# A nanobody against a Rhodospirillales zinc finger/thioredoxin putative domain protein

The target was a zinc finger/thioredoxin putative domain-containing protein from Rhodospirillales, possibly just one domain of it.

Target sequence: MAMLVLSVVEEADVNGREILSTGISMVGLGGDDVVCGRCGREMMSQVPIRTMQATLLYRCEGCGALNEVPPDAES

Starting nanobody: QVQLVESGGGLVQAGGSLRLSCAASGLTLRGSTLGWFRQAPGKEREFVAAIYAGGLIFYADSVKGRFTISRDNSKNTQYLQMNSLKPEDTAVYYCAARDVSGYSSKDSPVYWGQGTQVTVSS

The site combined strands and loops, including the target's Met26–Leu29 stretch, Ser45–Leu56 region and Leu20. Numbering runs sequentially along each chain, without an antibody scheme. All structures and binding outcomes were predicted, with no experimental measurements behind them. Each design was built from and compared with the reference, the best design up to that point.

## CDR3 residue 98 and its surroundings

L56T with R98F was predicted to impair binding severely. In the reference, binder Leu56 lay against target Thr22, while Arg98 hydrogen-bonded to the target's Gly28 backbone and Gln46. The variant could not be placed reliably, plausibly because phenylalanine cannot donate those bonds.

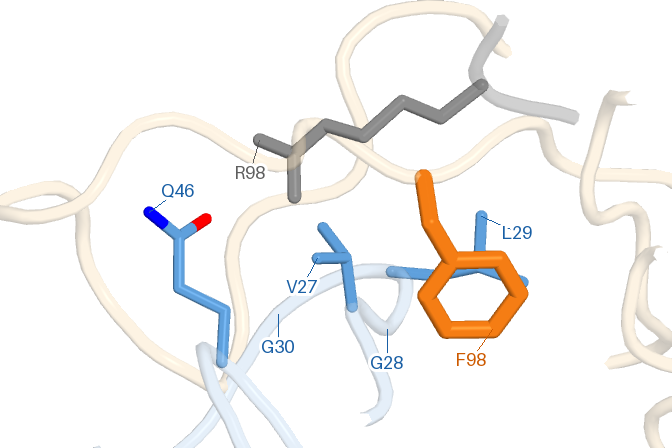
R98F, overlaid on the reference pose near target Gly28 and Gln46, with the old side chain gray, the new one orange and target residues blue. The close-ups each come from a single predicted structure, whose polar contacts are dashed; the description keeps to bonds found in a majority of the models.

With Y52A and R98N, predicted affinity was far lower. The nanobody's Tyr52 had covered target Met26, Val27, Gly28 and Val47. Alanine offers little such surface, and asparagine lacks arginine's reach. Either could explain why no dependable pose emerged.

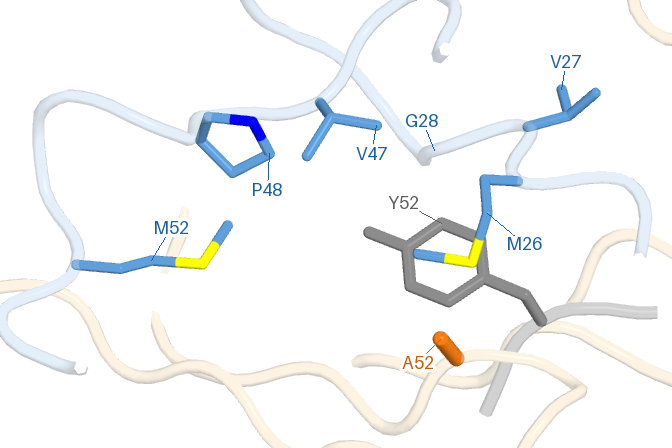
Y52A beside target Met26, Val27, Gly28 and Val47.

A96M plus R98Q was expected to reduce affinity sharply. Binder Ala96 had only grazed target Leu29, and the variant's placement was uncertain. Methionine may have crowded that spot, or the shorter, neutral glutamine may have been a poor substitute for arginine.

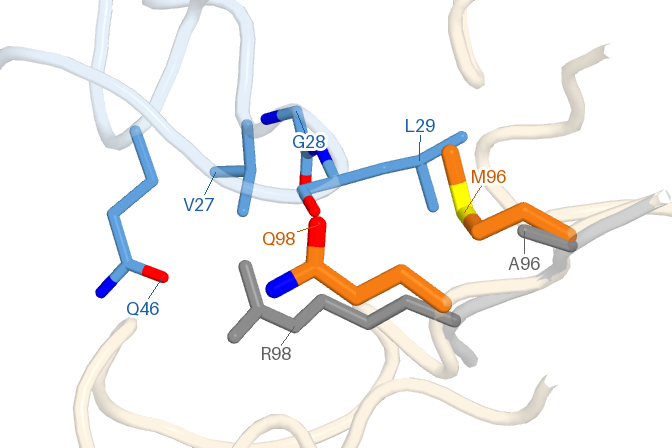
R98Q and A96M, overlaid on the reference pose near target Gly28, Leu29 and Gln46.

## Around target Met26, Val27 and Leu29

L56E together with S105A was predicted to be harmless, leaving binding about the same. Binder residue 56 traded target Thr22 for Met26, and Ala105 rested against target Val27, which serine had merely brushed. The reference was kept.

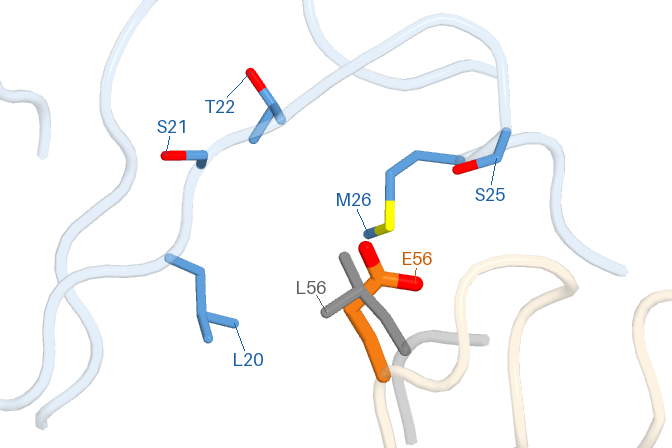
L56E near target Thr22 and Met26.

For T33W and V110N, predicted binding was much weaker. Thr33 in CDR1 had hydrogen-bonded to the target's Val27 backbone and lain against Gly28 and Leu29, while Val110 in CDR3 also met Leu29. No trustworthy pose remained. Tryptophan may have been too large, or asparagine too polar beside the leucine.

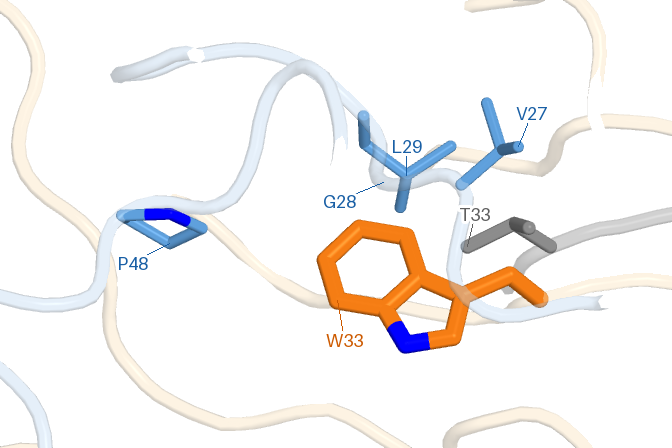
T33W beside target Val27, Gly28 and Leu29.

## CDR2 and the flank of the site

A53R with F58V was predicted to improve binding, and this design became the reference. The new Arg53 lightly touched target Ile24 and Ser25, where alanine had had no consistent partner. Phe58 had reached target Leu20, Met26, Met52 and Leu56, but valine kept only Met52. Meanwhile, binder Leu56 shifted from target Thr22 to Met26. The smaller residue may have let CDR2 settle more comfortably, although neither replacement was tested alone.

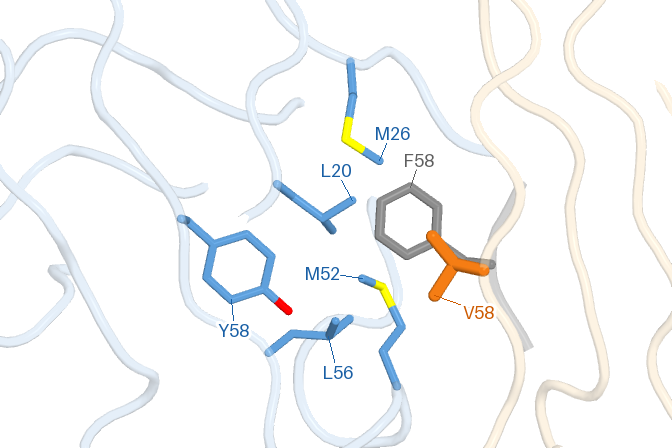
F58V near target Leu20, Met26, Met52 and Leu56.

Combining Y59T and K106W was expected to reduce affinity. Binder Lys106 had formed a salt bridge with target Glu42 and contacted Ser45 and Gln46, whereas the uncharged tryptophan found no stable partner. Residue 59 also lost its backbone hydrogen bond with target Gln53, and binder Asp61 its bond to the target's Ala54 backbone. Both areas may have contributed.

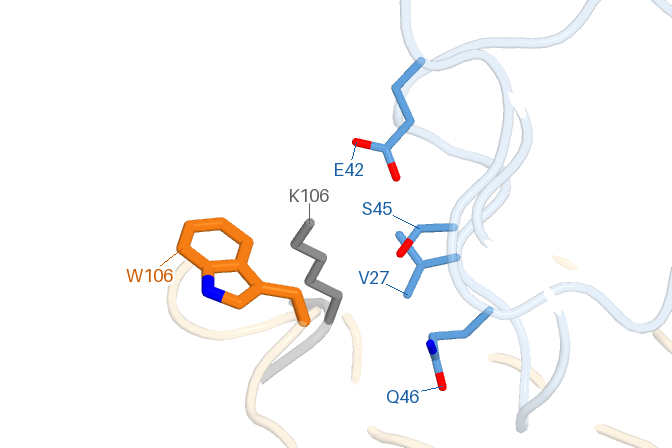
K106W near target Glu42, Ser45 and Gln46.

## Binder positions facing target Val27–Leu29

Predicted affinity for T33Y with A96M was far lower. Both replacements added bulk where small binder residues had met target Leu29, and the first removed the threonine that bonded to the target's Val27 backbone. Crowding could explain the lack of a reliable pose.

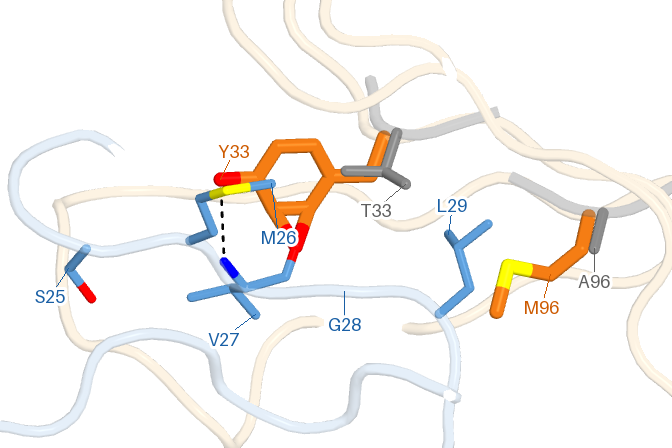
T33Y and A96M beside target Val27, Gly28 and Leu29.

The pair T33W and R98Y was predicted to be very harmful. Aromatic rings replaced the binder side chains that had hydrogen-bonded to the target's Val27 and Gly28 backbone. The variant had no convincing placement, suggesting that the rings could not reproduce this polar fit.

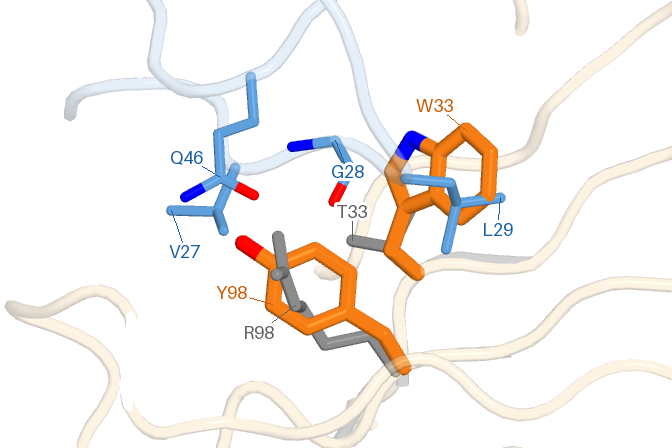
R98Y and T33W, overlaid on the reference pose near target Val27, Gly28 and Gln46.

S105G and V110F together were predicted to impair binding greatly. Binder Ser105 had skimmed target Val27, and Val110 had sat against target Leu29. The new arrangement was unresolved. Glycine may have loosened CDR3, or phenylalanine may have fitted poorly in valine's place.

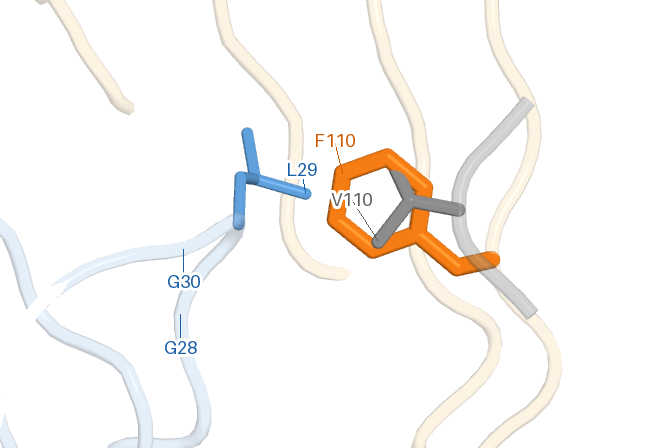
V110F beside target Gly28, Leu29 and Gly30.

With T33I and V58H, predicted binding was weaker. Isoleucine, branched like threonine but without a hydroxyl, still touched target Val27 and Leu29 but lost the hydrogen bond and the Gly28 contact. His58 retained target Met52, yet binder Phe47 lost it, and binder Tyr59 and Asp61 lost their bonds to target Gln53 and Ala54. The missing hydroxyl, a disturbed CDR2 flank or both could have been responsible.

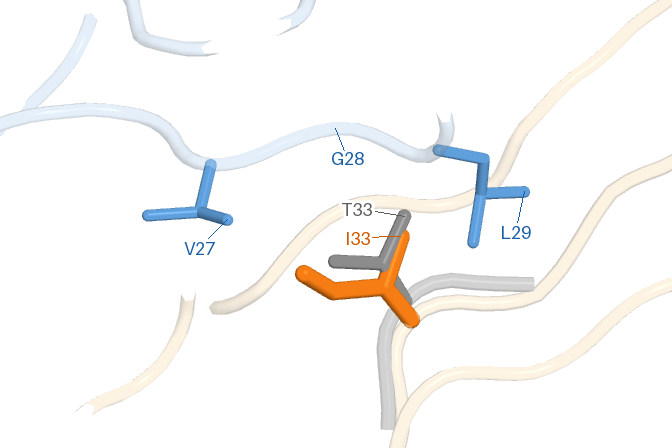
T33I beside target Val27, Gly28 and Leu29.

## The Leu20–Leu29 stretch of the target

Y52F plus L56D was expected to enhance affinity, and both replacements entered the reference. Phe52 kept target Met26 and Val27 while exchanging Gly28 for Val47, a nonpolar setting that should suit a ring without a hydroxyl. Asp56 stayed against target Leu20 but left Met26, and binder Arg98 gained contact with target Val27. These contacts offered no clear reason to prefer aspartate.

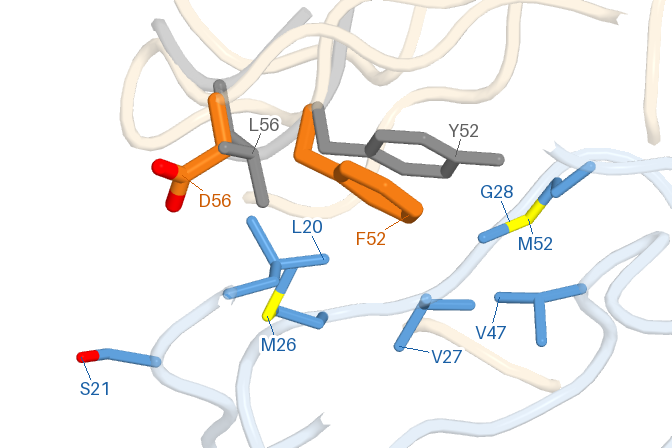
Y52F and L56D near target Leu20, Met26, Val27 and Val47.

T33G with V110Y was predicted to be strongly harmful, and the variant could not be positioned with confidence. Glycine removed the binder hydroxyl that had bonded to target Val27, while tyrosine put a large ring where valine had met target Leu29. Since residue 33 shrank here, crowding at that position could not explain all its variants.

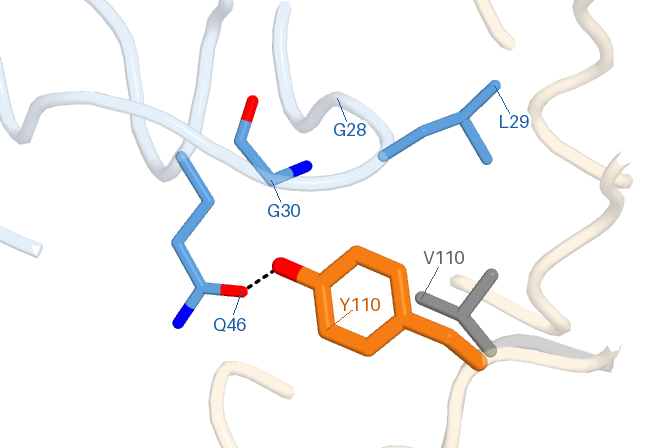
V110Y near target Gly28, Leu29 and Gln46.

For G54L and S105A, predicted affinity was higher, making this design the reference. Binder Leu54 grazed target Ser25, where glycine had made no lasting contact. Ala105 sat more fully against target Val27, as might suit a nonpolar methyl group. S105A had earlier been part of a neutral pair, so its own contribution remained uncertain.

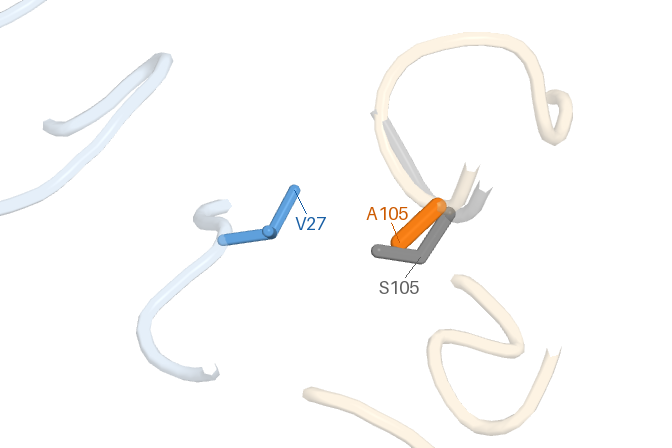
S105A beside target Val27.

D56L with V58F, which restored the starting residues at both positions, was predicted to impair binding substantially. Asp56 had by then contacted target Leu20 and Met26, while leucine met only Met26. Phe58 again spread across target Leu20, Met26, Met52 and Leu56, and binder Phe52 gained target Gly28. Elsewhere, binder Lys106 lost a salt bridge with target Asp33. Broader nonpolar contact may have come at the expense of the overall fit.

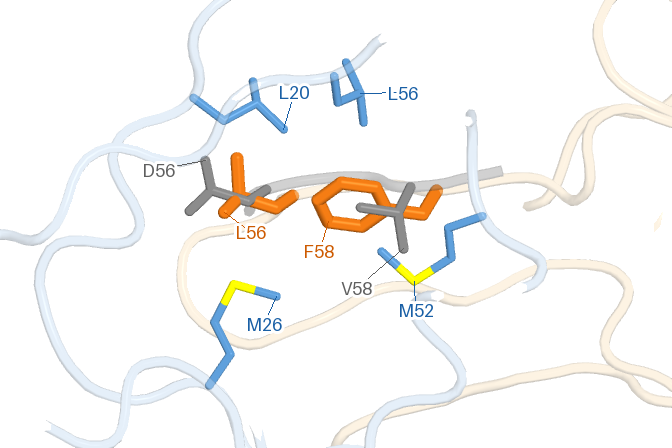
V58F and D56L near target Leu20, Met26, Met52 and Leu56.

When D56L was paired with A96I, predicted binding was much weaker. Leucine touched target Leu20 and Met26 just as aspartate had, and Ile96 pressed on target Leu29, which alanine had only brushed. The contacts did not explain the drop. D56L was shared with the previous design, which cast suspicion on it without isolating it.

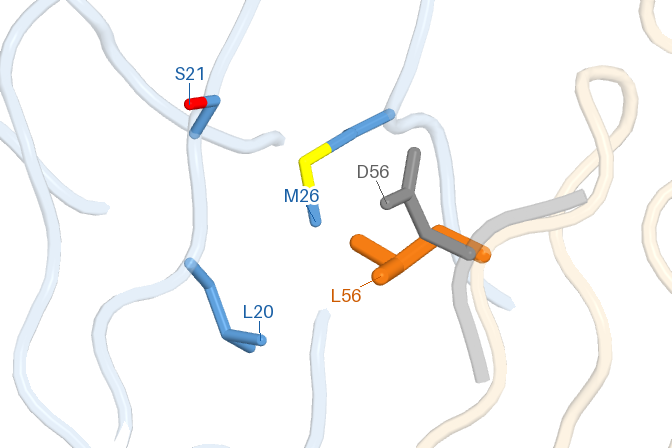
D56L near target Leu20, Ser21 and Met26.

## What the target wants from a binder

The best design carried Y52F, A53R, G54L, L56D, F58V and S105A. Its interface was modelled with confidence, and its predicted binding was far stronger than that of the starting nanobody.

Final sequence: QVQLVESGGGLVQAGGSLRLSCAASGLTLRGSTLGWFRQAPGKEREFVAAIFRLGDIVYADSVKGRFTISRDNSKNTQYLQMNSLKPEDTAVYYCAARDVSGYSAKDSPVYWGQGTQVTVSS

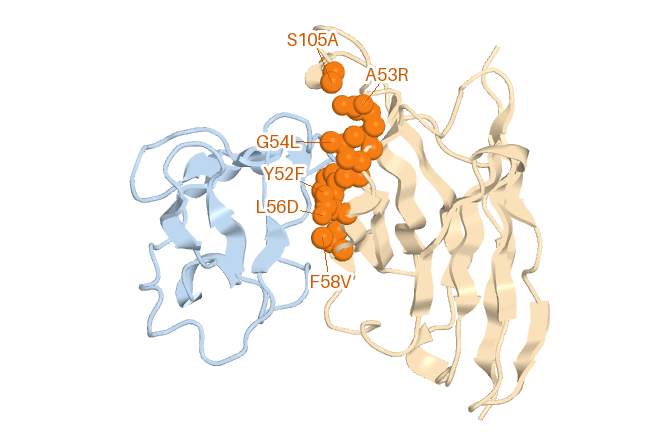
The final complex, with the target pale blue, the binder pale orange and side chains that differ from the start as orange spheres.

Because replacements came in pairs, preferences at single positions are inferences. The predictions favor keeping the binder's Thr33 and Arg98, whose side chains hydrogen-bond to the target's Val27–Gly28 backbone, and a positive Lys106 near target Asp33 and Glu42. Around target Leu29, they favor compact Ala96 and Val110 alongside framework Phe37, and around target Val27, nonpolar Val100 and Ala105.

In CDR2, the predictions favor aromatic Phe52 against target Met26, Val27 and Val47, with Asp56 and a small Val58 nearby. Binder Arg53 and Leu54 are accommodated at the edge. Binder Phe47, Tyr59, Asp61 and Lys64 hold the flank around target Met52 and Gln53.

The predictions argue against replacing Thr33 or Arg98, adding bulk at 96 or 110, or choosing a side chain simply because it touches more of the target.